# Mutating a nanobody against a bacterial four-helix bundle protein

The nanobody covered a mostly helical face of its target, a bacterial four-helix bundle protein, where exposed hydrophobic side chains lay among acidic and basic ones. Nothing here was measured experimentally: both the structures and the binding effects were computed predictions.

Target sequence: MSYEHKDLAQGRWGKLSFLEQMANIGNEVGRALNWRAKQNPVYSQQALERSFELIDLTLDSVKGFARLRELARLREVIADYFLGTNQFGSTERSLRKYFLSFTYAARRNH

Starting nanobody: QVQLQESGGGSVQPGGSLTLSCAASGYKSDLIIEGWFRQAPGKENEGVAAIGRSGGSKTYADSVKGRFTISRDNAKDTVYLRMNSLKPEDTAIYYCASLMGRYRRQPVGWYWGQGTQVTVSS

Numbering is sequential along each chain and follows no antibody scheme. Each step mutated the incumbent, meaning the best nanobody so far, and only an improvement replaced it.

## Step 1: p.Gly101Leu + p.Arg102Phe

In CDR3, Gly101 grazed target Arg75, and Arg102 formed a salt bridge with target Glu53. The double mutant was predicted to perform worse than the incumbent. It could not be placed reliably, so the loss of that charge pair was only a possible cause.

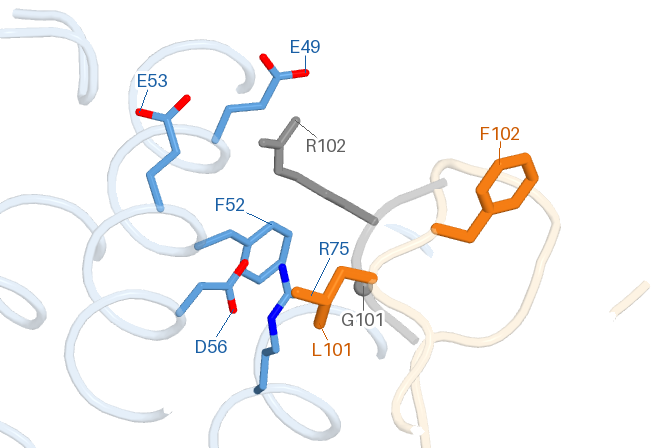
p.Gly101Leu + p.Arg102Phe laid onto the earlier pose near target Glu53 and Arg75, with old side chains gray, new ones orange and target residues blue. Only one of the repeated predictions is pictured each time, with dashes for its possible hydrogen bonds; the text follows the consensus of the predictions, so the two can differ.

## Step 2: p.Ile33Val

Ile33 in CDR1 rested against target Leu59. Binding of this variant was expected to be stronger than the incumbent's, and it was kept. Val33 touched both Leu59 and Leu68 of the target, while binder Ser57 gained contact with target Ser61. The shorter side chain probably fitted the leucine pair more comfortably.

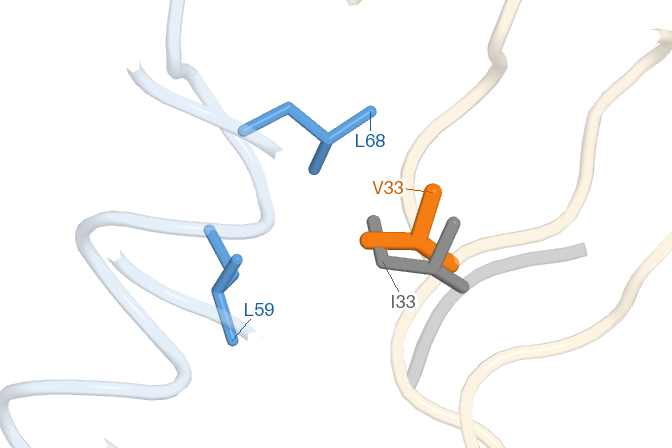
p.Ile33Val beside target Leu59 and Leu68.

## Step 3: p.Leu99Asp + p.Arg102Asp

In CDR3, Leu99 lay against target Leu59 and Ala72, and Arg102 now leaned on target Leu83. Predicted affinity after these mutations stood far below the incumbent's. No dependable pose emerged. Burying a carboxylate against hydrophobic residues would be costly, although neither mutation was tested alone.

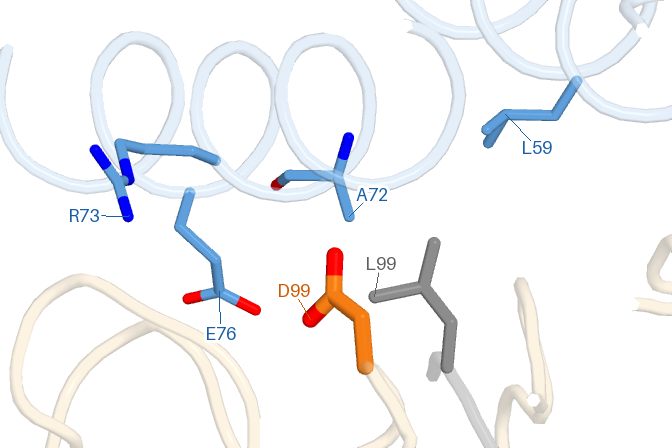
p.Leu99Asp near target Leu59, Ala72 and Glu76.

## Step 4: p.Gly55Ser + p.Val108Leu

Gly55 in CDR2 had no stable contact, while Val108 in CDR3 touched target Arg75, Glu76 and Ala79. Computed affinity rose relative to the incumbent, and both mutations were carried forward.

The pose shifted. Ser55 hydrogen-bonded with the side chain and backbone of target Asp60, and Leu108 settled on target Ala72 and Arg75. Binder Ser57 and Lys58 gained hydrogen bonds to target Lys63, though binder Ser54 lost its side-chain bond to Asp60. The polar network, the reseated leucine or both could have supplied the gain.

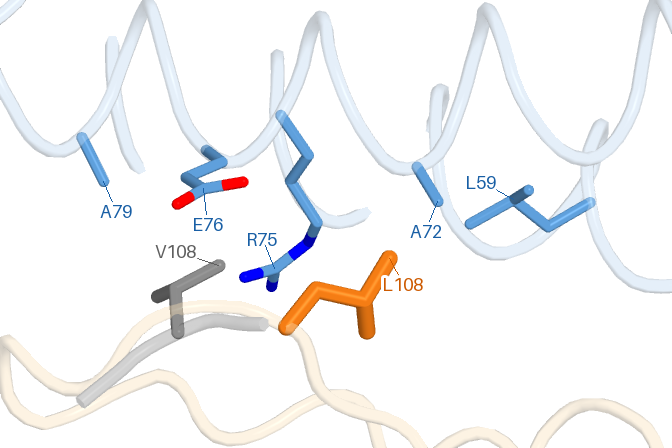
p.Val108Leu among target Ala72, Arg75, Glu76 and Ala79.

## Step 5: p.Ser55Arg + p.Trp110Leu

Ser55 bonded to target Asp60, and Trp110 in CDR3 covered target Leu68. The computed verdict on this pair was detrimental. Arg55 reached the backbone of target Ala9 and Gln10 but held Asp60 only through its own backbone, and Leu110 found no lasting contact. The new bonds apparently did not repay the lost hydroxyl and aromatic packing.

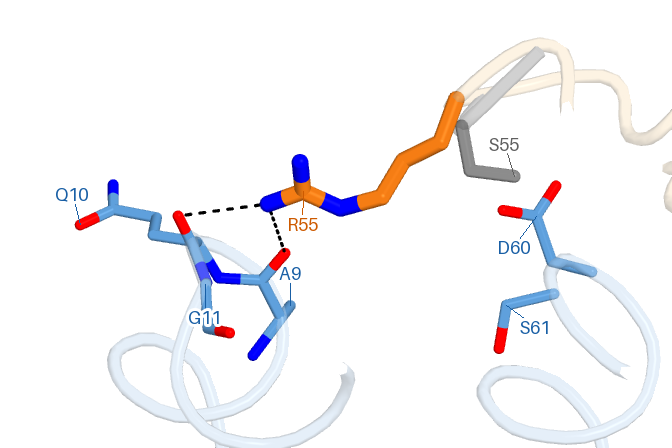
p.Ser55Arg near target Ala9, Gln10 and Asp60.

## Step 6: p.Ala50Leu + p.Ser55His

In CDR2, Ala50 sat against target Phe65, and Ser55 engaged target Asp60. This form was predicted to perform far worse than the incumbent. Leu50 still touched Phe65, and His55 bonded to target Ala9 and Asp60, though no longer to the latter's backbone. The contacts hardly explained so large a drop, but two bulkier residues may have crowded the interface.

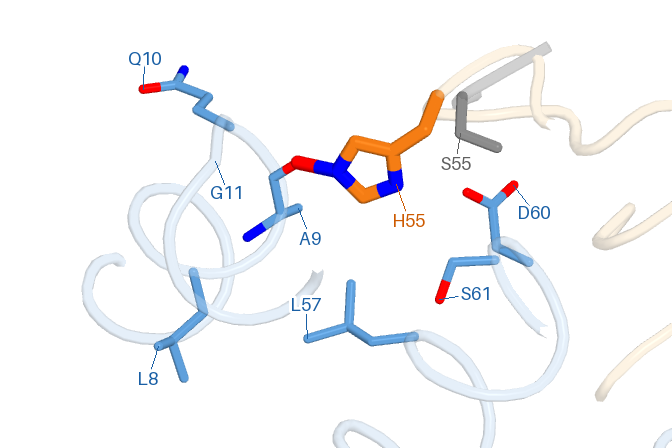
p.Ser55His near target Ala9, Asp60 and Ser61.

## Step 7: p.Tyr103Gln

Tyr103 in CDR3 lay across target Glu49 and Phe52. Expected binding with glutamine was on par with the incumbent's. Gln103 only brushed target Arg75, suggesting that the ring's packing had contributed little.

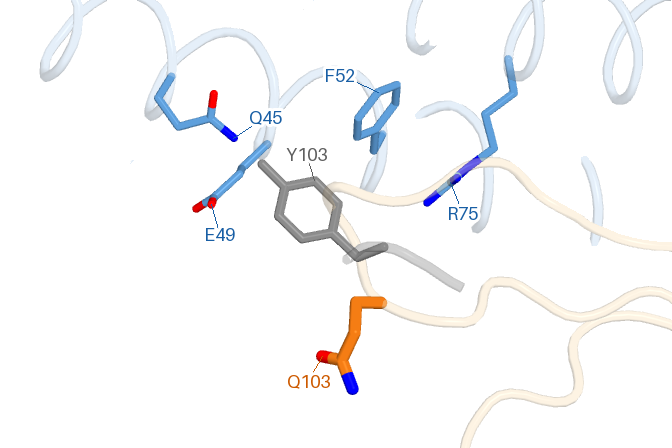
p.Tyr103Gln with target Glu49, Phe52 and Arg75.

## Step 8: p.Tyr103Ser

The same tyrosine, still on target Glu49 and Phe52, was cut back to serine. Modelled affinity stood level with the incumbent's. Ser103 made no persistent contact, further evidence that the ring was dispensable.

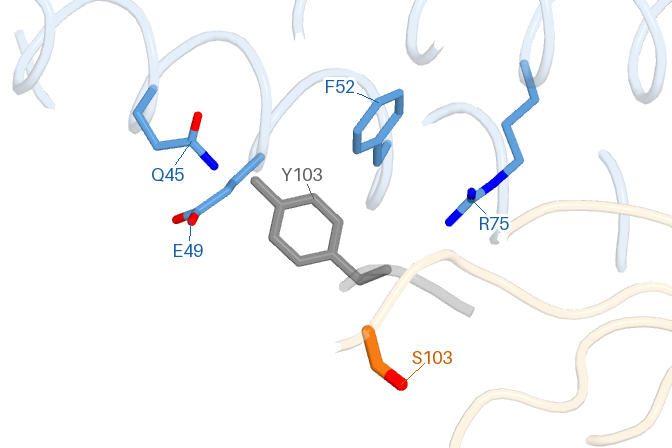
p.Tyr103Ser with target Gln45, Glu49 and Phe52.

## Step 9: p.Gly52Asp + p.Thr59Leu

In CDR2, Gly52 skimmed target Asp60. Thr59 touched target Lys63 and Phe65 and hydrogen-bonded to the backbone of target Gly64. Predicted affinity fell sharply relative to the incumbent.

Asp52 put a negative charge beside Asp60, and Leu59 kept the packing without the hydrogen bond. The pose shifted, costing CDR1 contacts with target Leu59 and Leu68. Repulsion was a plausible cause, but the missing hydroxyl could also have mattered.

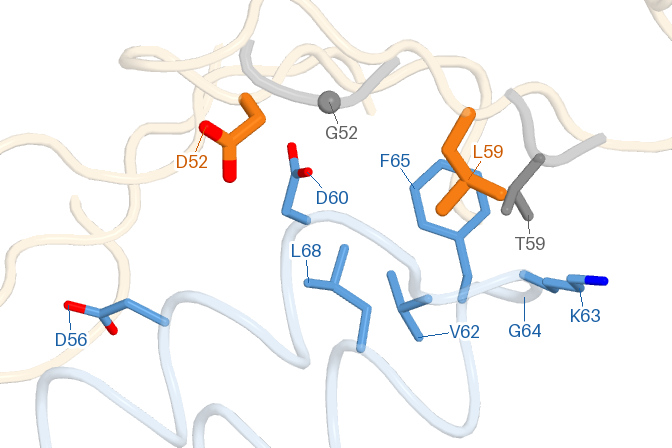
p.Gly52Asp + p.Thr59Leu near target Asp60, Lys63, Gly64 and Phe65.

## Step 10: p.Lys58Trp + p.Tyr103Asn

The backbone of Lys58 in CDR2 bonded to target Lys63, and Tyr103 covered target Glu49 and Phe52. The prediction judged this pair inconsequential. Trp58 just reached target Val62, Asn103 had no stable partner, and binder positions 57 and 58 lost their bonds to Lys63. Those bonds seemed to matter little.

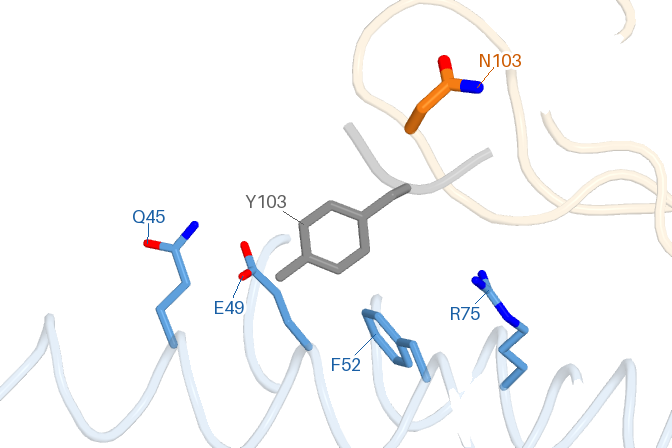
p.Tyr103Asn with target Glu49 and Phe52.

## Step 11: p.Tyr103Ser + p.Arg105Leu

Tyr103 rested on target Glu49 and Phe52, while nearby Arg105 had no regular contact. In the model, this form performed on a par with the incumbent. Ser103 grazed target Arg75, and Leu105 grazed target Leu83. Binder Arg104 gained a salt bridge with Glu49, perhaps offsetting any lost packing.

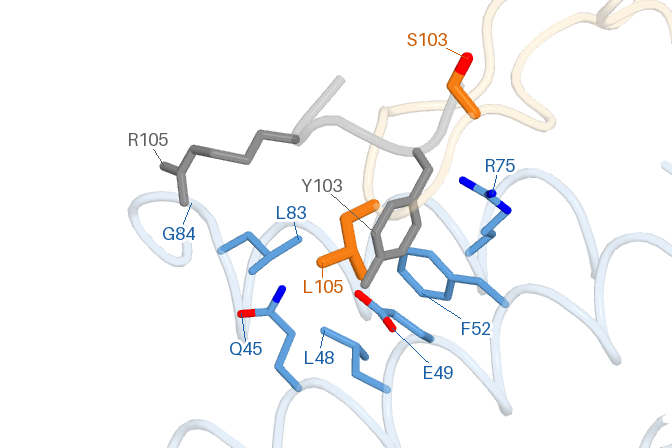
p.Tyr103Ser + p.Arg105Leu near target Glu49, Phe52, Arg75 and Leu83.

## Step 12: p.Ser54Arg

Ser54 in CDR2 bonded to target Asp60 through its backbone. Binding of the variant was expected to match the incumbent's. Arg54 kept that bond, which presumably depended little on the side chain.

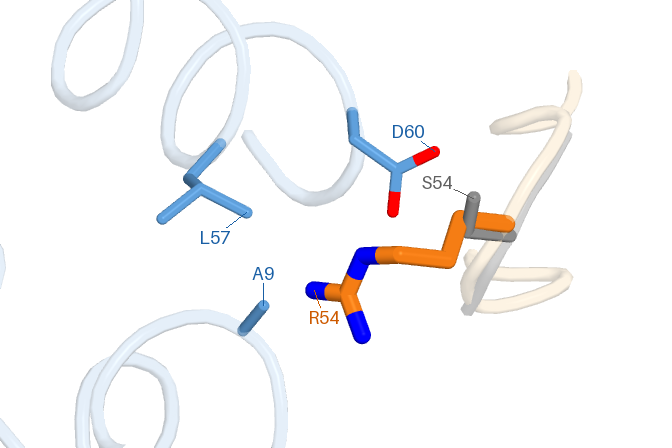
p.Ser54Arg near target Ala9, Leu57 and Asp60.

## Step 13: p.Tyr103Trp

A larger ring replaced the tyrosine lying on target Glu49 and Phe52. Computed affinity stood level with the incumbent's. Trp103 kept both contacts and added target Leu83, while binder Arg104 paired with Glu49. With smaller and larger residues equally tolerated, position 103 looked peripheral.

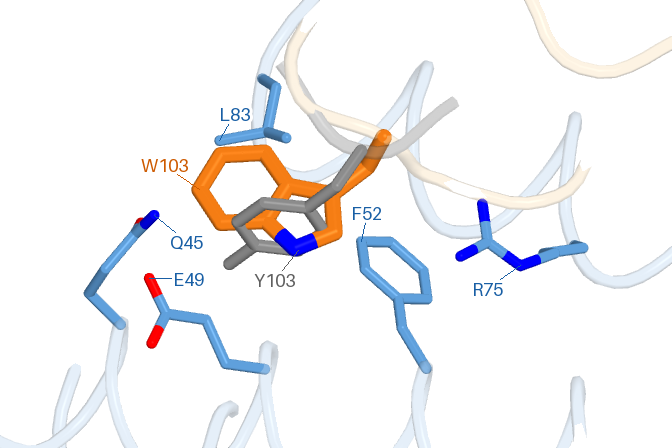
p.Tyr103Trp with target Glu49, Phe52 and Leu83.

## Step 14: p.Gly101Arg + p.Arg104Ile

In CDR3, Gly101 lightly touched target Asp56 and Arg75, and Arg104 had no steady partner. Predicted affinity rose relative to the incumbent, and both mutations were kept.

Arg101 formed a salt bridge with Asp56, despite lying near the like charge of Arg75. Ile104 packed against target Glu49, Phe52 and Glu53, and its backbone bonded to Arg75. Binder Arg105 also engaged target Gln45 and Glu49, while the bonds to target Lys63 disappeared. Charge pairing and nonpolar packing may both have helped, but their shares could not be separated.

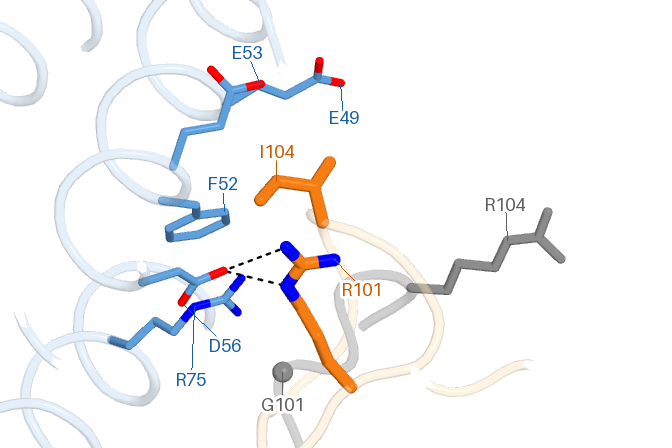
p.Gly101Arg + p.Arg104Ile near target Glu49, Phe52, Glu53, Asp56 and Arg75, with the old binder laid onto the new pose.

## Step 15: p.Leu108Trp

Leu108 sat on target Ala72 and Arg75. The modelled verdict on tryptophan was detrimental. Trp108 kept those contacts and added target Glu76, but binder Ile104 lost its packing on target Glu49, Phe52 and Glu53. The bulky ring probably disturbed the rest of CDR3.

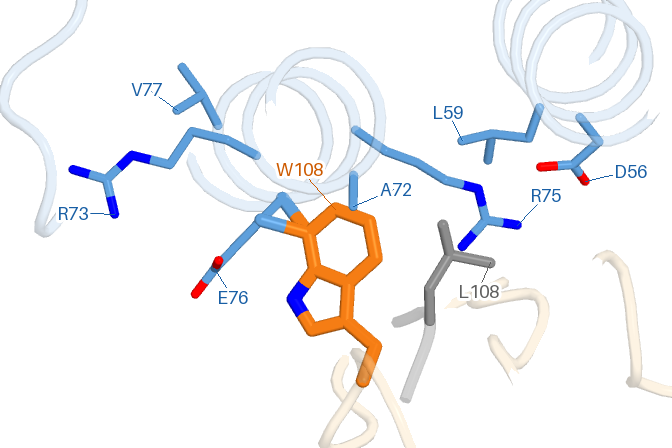
p.Leu108Trp among target Ala72, Arg75 and Glu76.

## Step 16: p.Ser54Arg + p.Ser57Thr

In CDR2, the Ser54 backbone bonded to target Asp60, and Ser57 touched target Ser61. This form was predicted to perform about as well as the incumbent. Arg54 preserved the bond and Thr57 added contact with target Lys63, while binder Val33 lost target Leu59. These small changes may have cancelled out.

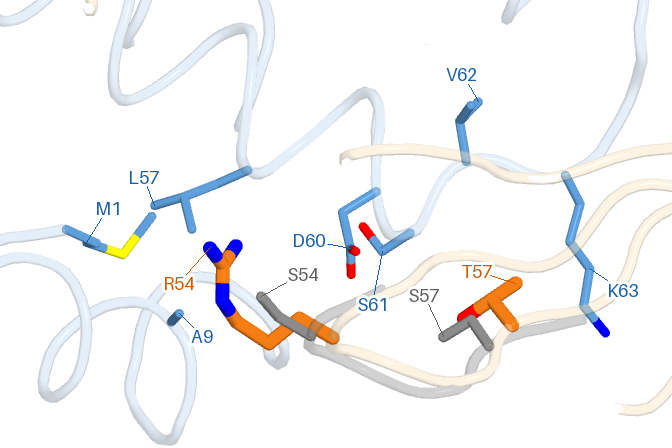
p.Ser54Arg + p.Ser57Thr near target Asp60, Ser61 and Lys63.

## Step 17: p.Ser57Thr + p.Gln106Ser

Ser57 lay against target Ser61, and the backbone of Gln106 in CDR3 bonded to target Arg75. Expected binding was on par with the incumbent's. Thr57 again reached target Lys63, and Ser106 kept the backbone bond, which likely explained why the shorter side chain was tolerated.

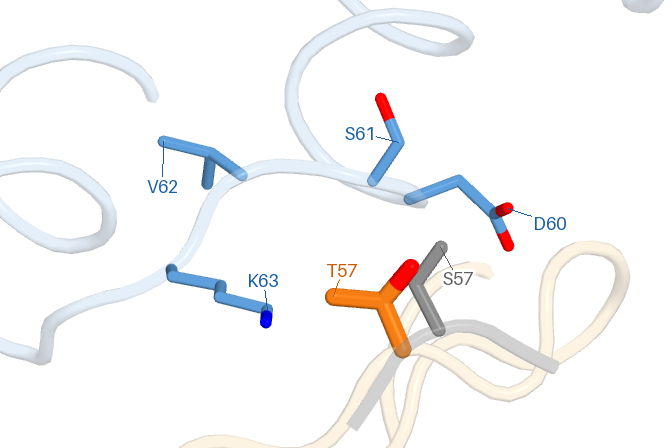
p.Ser57Thr beside target Ser61 and Lys63.

## Step 18: p.Gly52Tyr + p.Arg101Asp

Gly52 skimmed target Asp60, and Arg101 paired with target Asp56, close to target Arg75. Predicted affinity stood far below the incumbent's, and no trustworthy pose was found. Tyrosine may not have fitted in glycine's place, and Asp101 may have repelled Asp56.

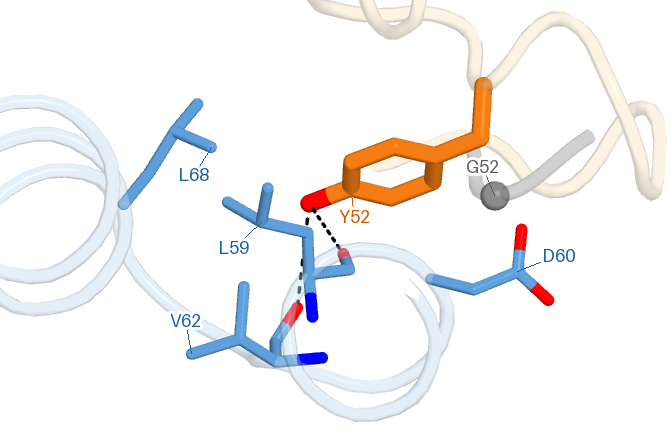
p.Gly52Tyr near target Leu59, Asp60, Val62 and Leu68.

## The final design: p.Ile33Val + p.Gly55Ser + p.Gly101Arg + p.Arg104Ile + p.Val108Leu

The incumbent from step 14 was the best design overall and was predicted to bind far better than the starting nanobody.

Final sequence: QVQLQESGGGSVQPGGSLTLSCAASGYKSDLIVEGWFRQAPGKENEGVAAIGRSSGSKTYADSVKGRFTISRDNAKDTVYLRMNSLKPEDTAIYYCASLMRRYIRQPLGWYWGQGTQVTVSS

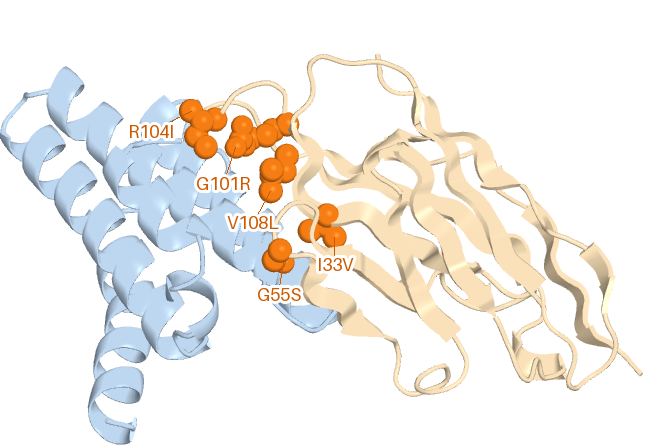
The final complex, with the target pale blue, the nanobody pale orange and the side chains that differ from the start as orange spheres.

The predictions favored modestly sized nonpolar residues over the target's hydrophobic patch. Binder Ile32, Val33 and Leu99 met target Leu59, binder Phe37, Ala50 and Thr59 met target Phe65, and binder Leu108 met target Ala72. At target Asp60, they favored a compact CDR2, with Gly52 and a hydrogen-bonding Ser55. In CDR3, they favored a positive Arg101 facing target Asp56 together with an aliphatic Ile104 on target Phe52. Of the retained mutations, only p.Ile33Val was tested alone.

Binder positions 54, 57, 58, 103, 105 and 106 accepted the substitutions tried without predicted gain, so extra contacts were no guarantee of improvement. The predictions disfavored variants with aspartate at binder positions 52, 99, 101 or 102, those with bulky replacements at 50, 52 or 55, and those lacking Arg102 or Trp110, although all of that evidence came from paired mutations. The one such warning from a single mutation was against enlarging Leu108 to tryptophan.